# Substitutions in a minibinder against a YtkA-like domain

The target was a YtkA-like domain-containing protein from Pseudomonadota.

Target sequence: MKPFWLLAAMATLLTAPLAAQAEDHTGHTMPGMNHGADPHASHGQTGMFMRTVEVDGIAVTFHVMPTTPDMDHGGTHNLMVKFAQGGGEVMPTGANSKVIHPGDVEESHMLMKMGGWWMAGYDLSAQGAHQIMVLFMTDDGAKHFTGIWYPNEP

Starting minibinder: QAERLVRRALDRLFRRNRSGESLIRAIRRFLSRSDASSDGEAAAIRRALRRRLRRILRWYENEPD

The predicted pose of the binder on its target:
Amino acid sequence: MKPFWLLAAMATLLTAPLAAQAEDHTGHTMPGMNHGADPHASHGQTGMFMRTVEVDGIAVTFHVMPTTPDMDHGGTHNLMVKFAQGGGEVMPTGANSKVIHPGDVEESHMLMKMGGWWMAGYDLSAQGAHQIMVLFMTDDGAKHFTGIWYPNEP
Amino acid sequence: QAERLVRRALDRLFRRNRSGESLIRAIRRFLSRSDASSDGEAAAIRRALRRRLRRILRWYENEPD
Repeated sequence: MKPFWLLAAMATLLTAPLAAQAEDHTGHTMPGMNHGADPHASHGQTGMFMRTVEVDGIAVTFHVMPTTPDMDHGGTHNLMVKFAQGGGEVMPTGANSKVIHPGDVEESHMLMKMGGWWMAGYDLSAQGAHQIMVLFMTDDGAKHFTGIWYPNEP
Repeated sequence: QAERLVRRALDRLFRRNRSGESLIRAIRRFLSRSDASSDGEAAAIRRALRRRLRRILRWYENEPD
């Protein structure tokens, strides 16, 4: 029996069925199919990385995009985090972030709320895996902690 | 490579713990173990993993938001 968790692991990222079927894949060249590059780990728009994980029933969406003149928070990339539960927005009373870069170098920044996103700038250009973590408190006083890898899983 | 193995161990730890509380408990449990047998590459990997987890735990405990 094929391990169901391979399909289930992709189900979180494959909530859009475009990836999971007999194909799954990459980019616009294969609607409903898979191809070489893996831009699909962060599906969607050009130059965007997006990953959602769930902690304590809260969906935490990490969005990473290169810094532009119109969005510059002090690094090579913008980290943008959104919190949701039950289809609605969750509003932390505060949120902090930490990145541990390749070579065990660390960076930490408070996330600042800007529109529907909580943001900080980071230097994410180094080759290798960056461990991006967020620590946030909800209005019931609970503290929540989770993280992802950028740009790829280890 | 040792660094890749440390990253994989970290990833498994985060994936197995869907609650922040259970993740922190797992980290504390790992750090409470003795490292008495400290020869070779496996010991180096364990020491690197302990360093990372201790840093994460300290951040969690000292950043109350």

All structures and changes in binding described here were predicted computationally, not measured.

## 1. Arginine 52

Changing arginine 52 to methionine made the binder far less likely to bind, by the model. In the reference, initially the starting design, Arg52 of helix 3 lay against the target's Ile100, formed a salt bridge with Asp104 and hydrogen-bonded to Gln131. The candidate could not be placed reliably, perhaps because methionine offers a greasy chain but no charge to pair with Asp104.

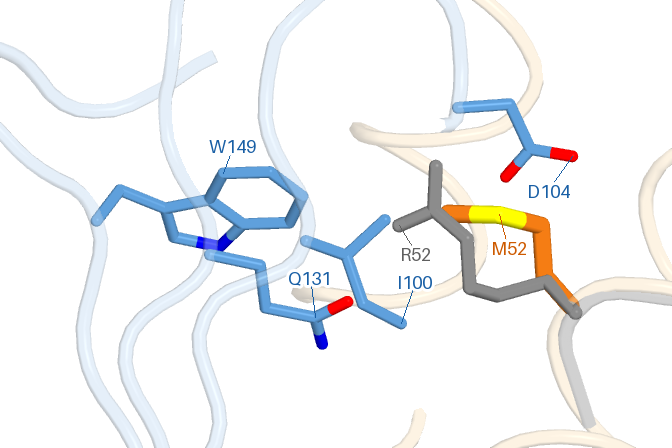
Arginine 52 (gray) to methionine (orange), with target residues Ile100, Asp104 and Gln131 (blue). Here and below, any dashes link polar atoms that lie close in one sampled model; the text goes by what most predictions agree on, which may be fewer bonds.

## 2. Arginine 8 and phenylalanine 14

With arginine 8 to glutamine and phenylalanine 14 to leucine, both in helix 1, computed binding fell sharply. Arg8 had touched the target's Pro154, while Phe14 had covered Met133, Phe145 and Gly147. No dependable binding geometry emerged, and this candidate could not separate the two effects.

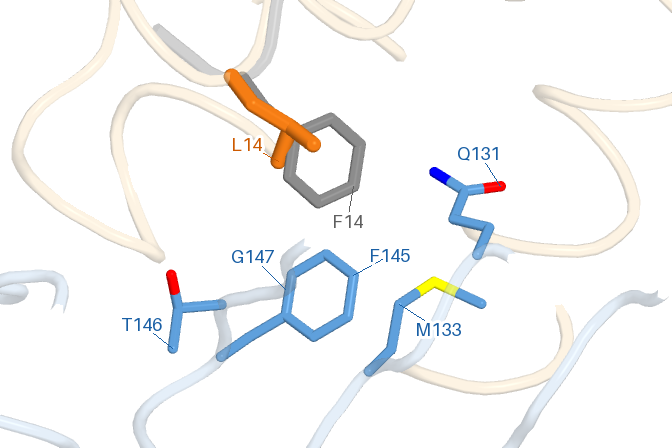
Phenylalanine 14 to leucine, beside the target's Met133, Phe145 and Gly147.

## 3. Phenylalanine 14

Phenylalanine 14 to leucine, made alone, also ranked far lower. Its placement was again uncertain, so this substitution could suffice to explain the previous loss. Leucine is hydrophobic but smaller and branched, and probably could not reproduce the fit of a flat ring over the target's Met133, Phe145 and Gly147.

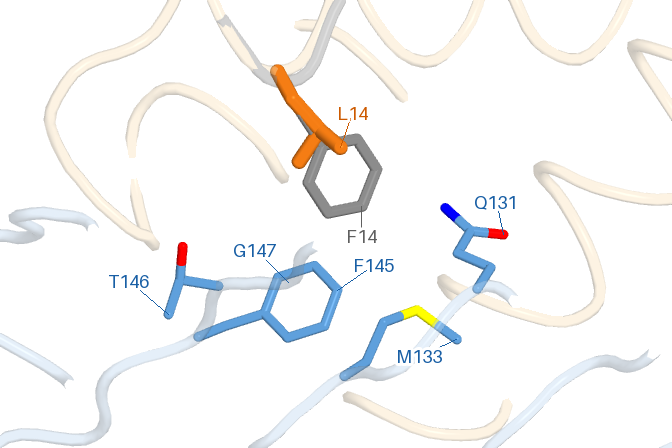
Leucine in place of phenylalanine 14, near the target's Met133, Phe145 and Gly147.

## 4. Aspartate 11 and serine 19

A candidate combining aspartate 11 to serine with serine 19 to alanine was predicted to bind more weakly. In helix 1, Ser11 replaced an unfavorable charge pairing with the target's Glu153 by a hydrogen bond, but gave up Asp11's hydrogen bond to Trp149. Loop position 19 only grazed the target in either form.

The binder also shifted. Its Glu3 gained contacts with the target's Gly103 and Asp104, while Arg18 and Arg55 lost hydrogen bonds to the backbones of Asp56 and Asp104, respectively. The losses may have outweighed the gains.

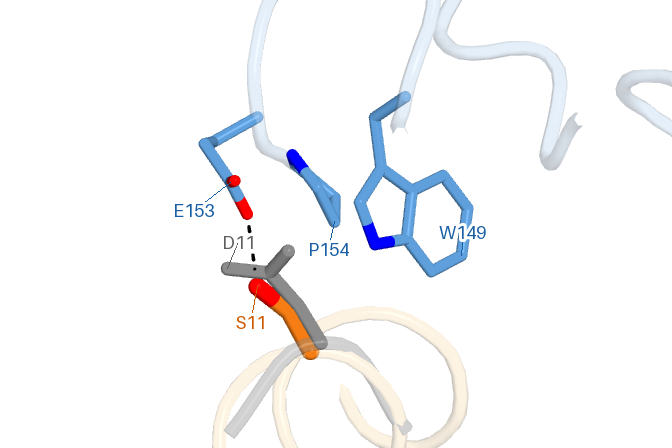
Aspartate 11 to serine, with the target's Trp149, Glu153 and Pro154.

## 5. Phenylalanine 14 and arginine 15

Phenylalanine 14 to tyrosine, together with arginine 15 to leucine, left the binder much less likely to bind, by the model. No trustworthy complex was obtained. Arg15 had made no persistent target contact, which suggested that tyrosine's hydroxyl fitted poorly by the target's Met133 and Phe145, although neither substitution was tested alone.

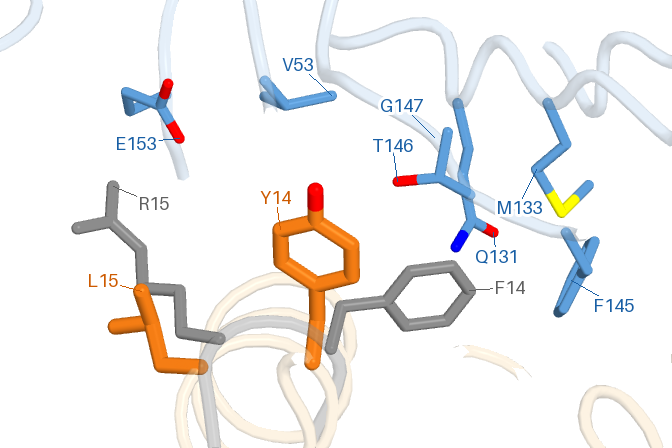
Phenylalanine 14 to tyrosine and arginine 15 to leucine, near the target's Met133, Phe145, Gly147 and Glu153.

## 6. Arginine 7

Replacing arginine 7 with asparagine raised computed binding, and this candidate became the reference. From helix 1, Arg7 had reached the target's Ala129, Trp149 and Pro154. Asn7 retained only the last two, while the binder's Glu3 newly settled against the target's Pro102. A short, neutral side chain may have seated this end of the helix better than a long, charged one.

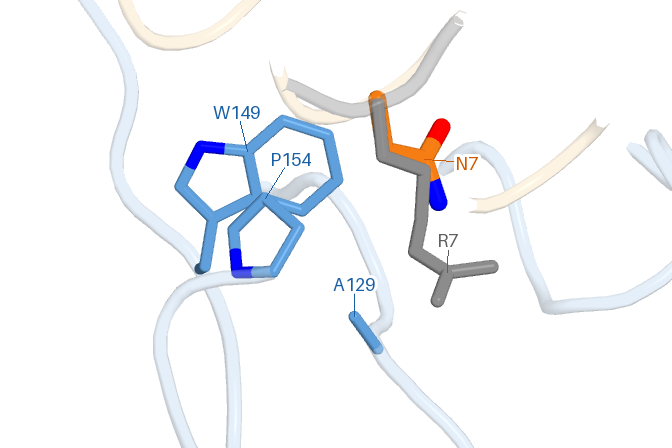
Arginine 7 to asparagine, with the target's Ala129, Trp149 and Pro154.

## 7. Isoleucine 24 and alanine 36

Isoleucine 24 to valine and alanine 36 to glycine together left the ranking essentially unchanged, and neither was kept. The shorter Val24 in helix 2 no longer reached the target's Phe145, suggesting that this contact was peripheral. Loop position 36 did not engage the target before or after.

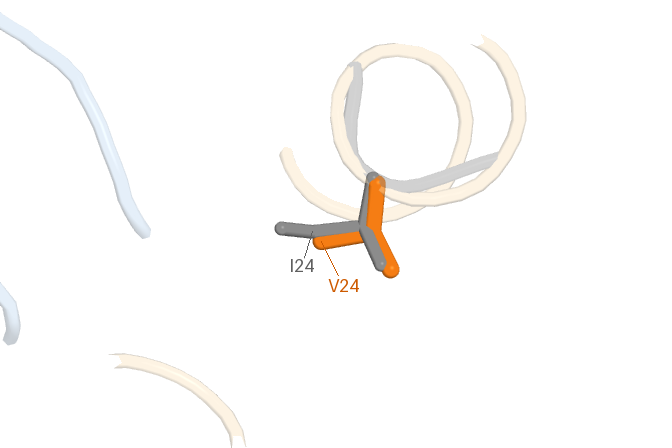
Isoleucine 24 to valine, with no target residue near enough to be drawn.

## 8. Arginine 18 and aspartate 35

Computed binding held steady with two loop substitutions, arginine 18 to aspartate and aspartate 35 to alanine. In this reference Arg18 only brushed the target's Glu54, Val55 and Asp56. Asp18 made a backbone-to-backbone hydrogen bond with Asp56, an interaction requiring no particular side chain. Position 35 stayed off the interface, and the reference stood.

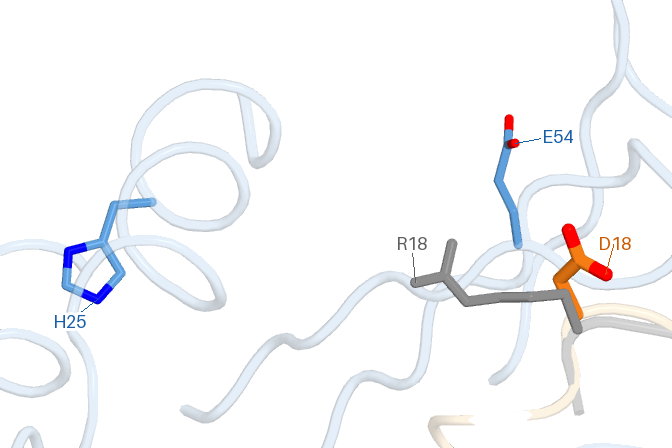
Arginine 18 to aspartate, near the target's His25 and Glu54.

## 9. Arginine 33 and isoleucine 45

The candidate carrying arginine 33 to glutamate and isoleucine 45 to valine ranked level with the reference and was set aside. Neither loop position 33 nor position 45 in helix 3 had a lasting target contact in either design, which probably explained why even a charge reversal was tolerated.

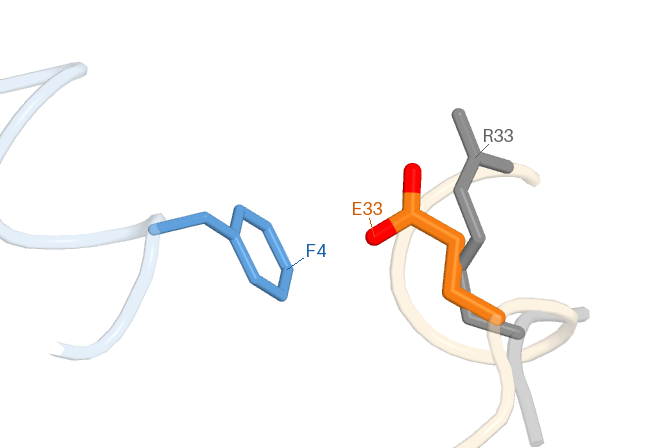
Arginine 33 to glutamate, with the target's Phe4.

## 10. Leucine 10 and arginine 12

Leucine 10 to arginine, paired with arginine 12 to glutamate, was predicted to weaken binding greatly. Leu10 in helix 1 had rested on the target's Trp149. In the shifted complex, Arg10 instead touched Ile100 and hydrogen-bonded to Gln131, which lost its bond to the binder's Arg52. Position 12, previously free, met the target's Leu14. Losing the hydrophobic contact with Trp149 was a plausible cause, though it was not isolated.

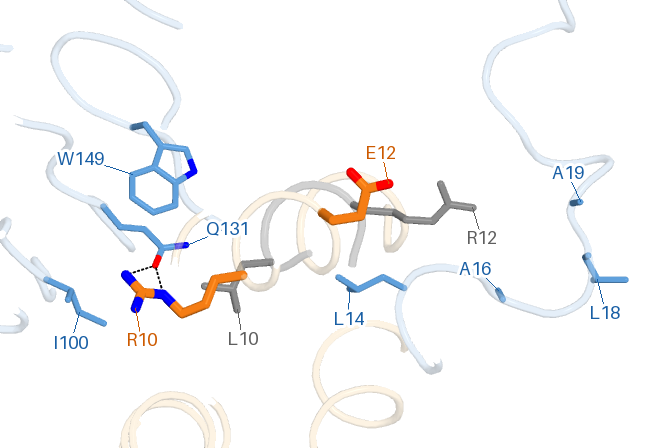
Leucine 10 to arginine and arginine 12 to glutamate, with the target's Leu14, Ile100, Gln131 and Trp149.

## 11. Asparagine 7

Computed binding dropped steeply when asparagine 7 was changed to lysine. Lys7 still touched the target's Trp149 and Pro154 and added a hydrogen bond to the backbone of Ala129, but the binder moved and its Glu3 left the target's Pro102. As with the original arginine, a long cation reaching Ala129 seemed to seat helix 1 less well.

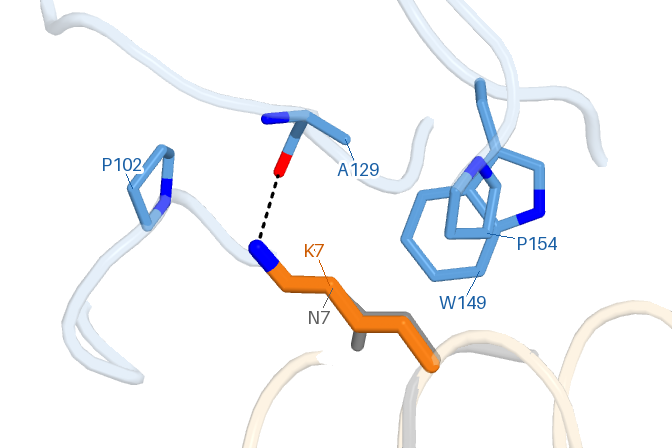
Asparagine 7 to lysine, with the target's Pro102, Ala129, Trp149 and Pro154.

## 12. Arginine 12

Arginine 12 to tyrosine made no appreciable difference to the ranking and was not retained. Where Arg12 had lacked a stable partner, the ring touched the target's Leu13. The binder's Arg52 meanwhile lost its hydrogen bond to the target's Gln131. Either these changes offset each other or neither mattered much.

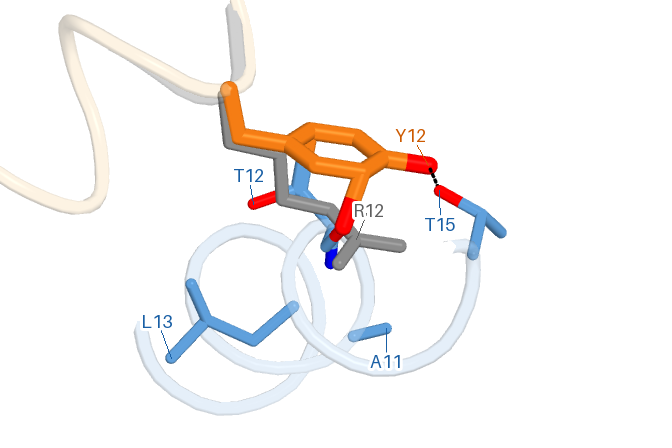
Arginine 12 to tyrosine, beside the target's Ala11, Thr12, Leu13 and Thr15.

## 13. Asparagine 7 and arginine 55

With asparagine 7 to aspartate and arginine 55 to tyrosine, the binder ranked lower. Asp7 preserved the contacts with the target's Trp149 and Pro154, but added negative charge to a helix already close to Glu153. In helix 3, Tyr55 still lay against the target's Glu106 but lacked arginine's salt bridges to Asp104 and Glu106 and its hydrogen bond to the Asp104 backbone. Either substitution could have been responsible.

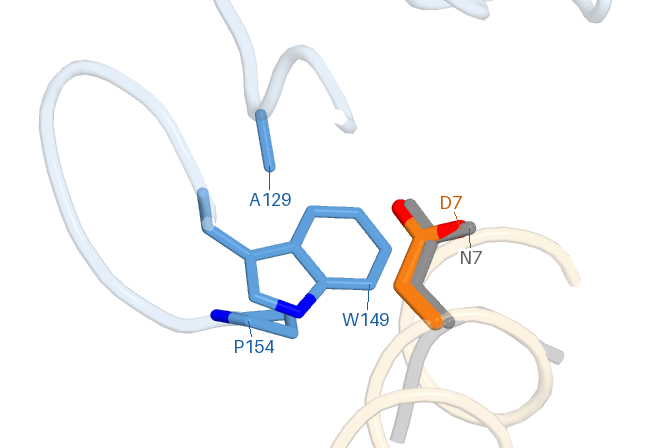
Asparagine 7 to aspartate, with the target's Ala129, Trp149 and Pro154.

## 14. Arginine 33 and isoleucine 45

Arginine 33 to glutamine, with isoleucine 45 to valine, was predicted to bind about as tightly as the reference, which was kept. Although the binder shifted, both positions remained without consistent target contacts, again suggesting that they contributed little.

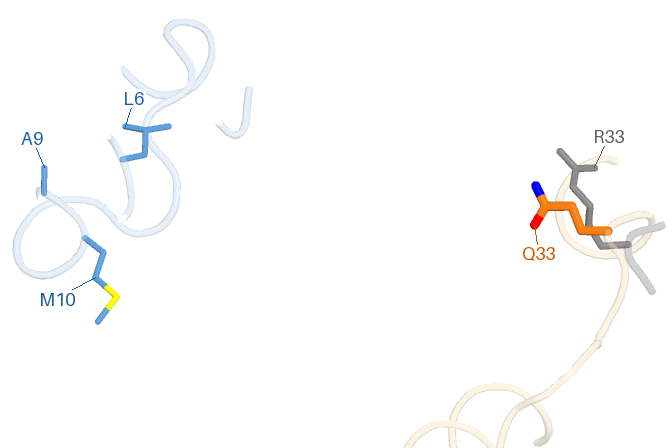
Arginine 33 to glutamine, near the target's Leu6, Ala9 and Met10.

## 15. Phenylalanine 14 and tyrosine 60

Combining phenylalanine 14 to alanine with tyrosine 60 to phenylalanine gave a far lower ranking. In helix 3, Phe60 kept tyrosine's contacts with the target's Leu135, Lys143 and Phe145, including the backbone hydrogen bond to Lys143. Ala14, however, lost the ring's entire footprint on Met133, Phe145, Thr146 and Gly147, and the binder's Ile24 left Phe145 as the complex shifted. Given the earlier leucine result, position 14 was the likelier cause.

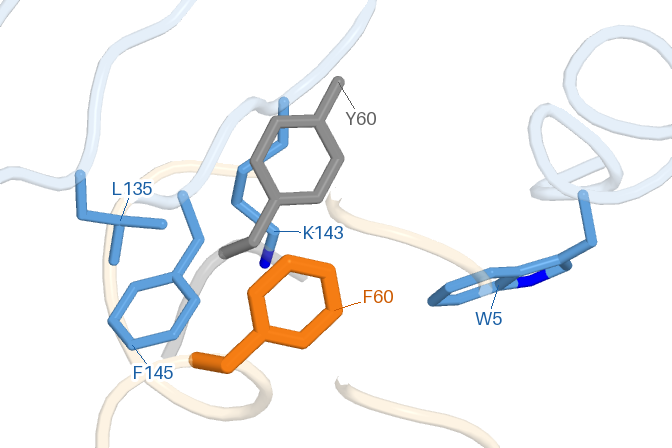
Tyrosine 60 to phenylalanine, with the target's Leu135, Lys143 and Phe145.

## 16. Arginine 55 and tryptophan 59

Arginine 55 to valine and tryptophan 59 to phenylalanine, both in helix 3, were together predicted to tighten binding, and both were adopted. Val55 gave up the salt bridges and lay against the target's Lys98 and Glu106. Phe59 touched the same strand residues as tryptophan: Asn96 to Lys98, Met133 to Leu135, and Phe145.

The binder shifted, bringing its Pro64 onto the target's Ala95 and Leu135, although its Glu3 approached the like-charged Asp104. Smaller side chains may have let the helix settle more snugly, but neither could be credited alone. Arg55's salt bridges were evidently dispensable in this combination.

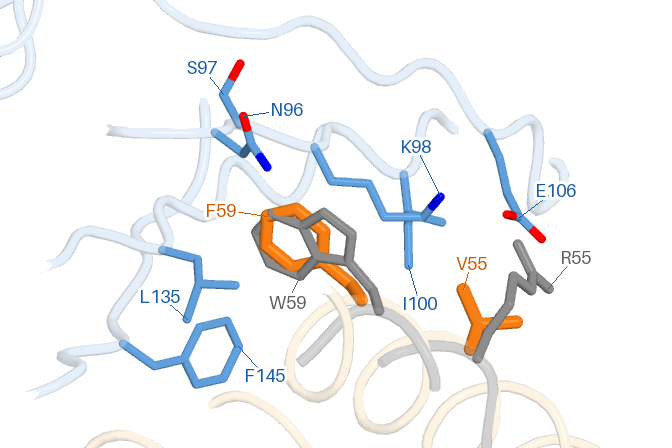
Tryptophan 59 to phenylalanine and arginine 55 to valine, with the target's Asn96, Lys98, Glu106, Leu135 and Phe145.

## The final design and the target's preferences

The best design carried Asn7, Val55 and Phe59, and ranked far above the starting minibinder, with a confidently predicted interface.

Final sequence: QAERLVNRALDRLFRRNRSGESLIRAIRRFLSRSDASSDGEAAAIRRALRRRLRVILRFYENEPD

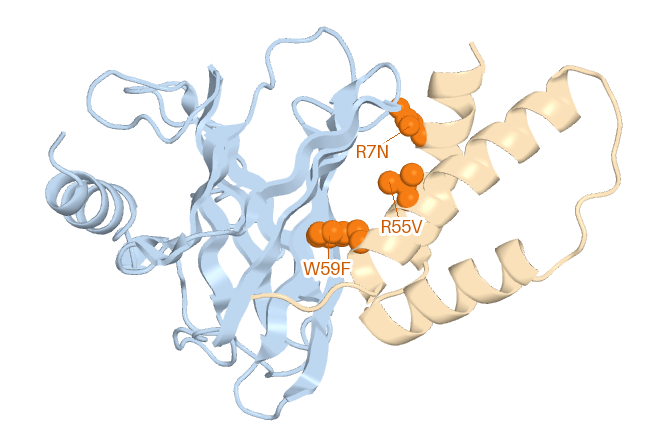
The final complex, with the target pale blue, the binder pale orange and the substituted side chains as orange spheres.

The predictions favored hydrophobic coverage of the target's strands around Met133, Leu135 and Phe145, supplied by the binder's Phe14, Leu23, Ile56, Phe59 and Tyr60. Position 14 appeared to need phenylalanine, while valine at 55 and phenylalanine at 59 were favored as a pair. Around this core, the predictions favored Arg52 opposite the target's Asp104, and a short, neutral Asn7 against Trp149 and Pro154. Leu10 and Asp11 also seemed worth keeping against Trp149, on the evidence of paired substitutions only.

The changes to avoid, by the model, were replacing Phe14, putting methionine at 52 and placing a long cation at 7. Substitutions away from the interface, at 33, 35, 36 and 45, brought no computed benefit in the combinations tried.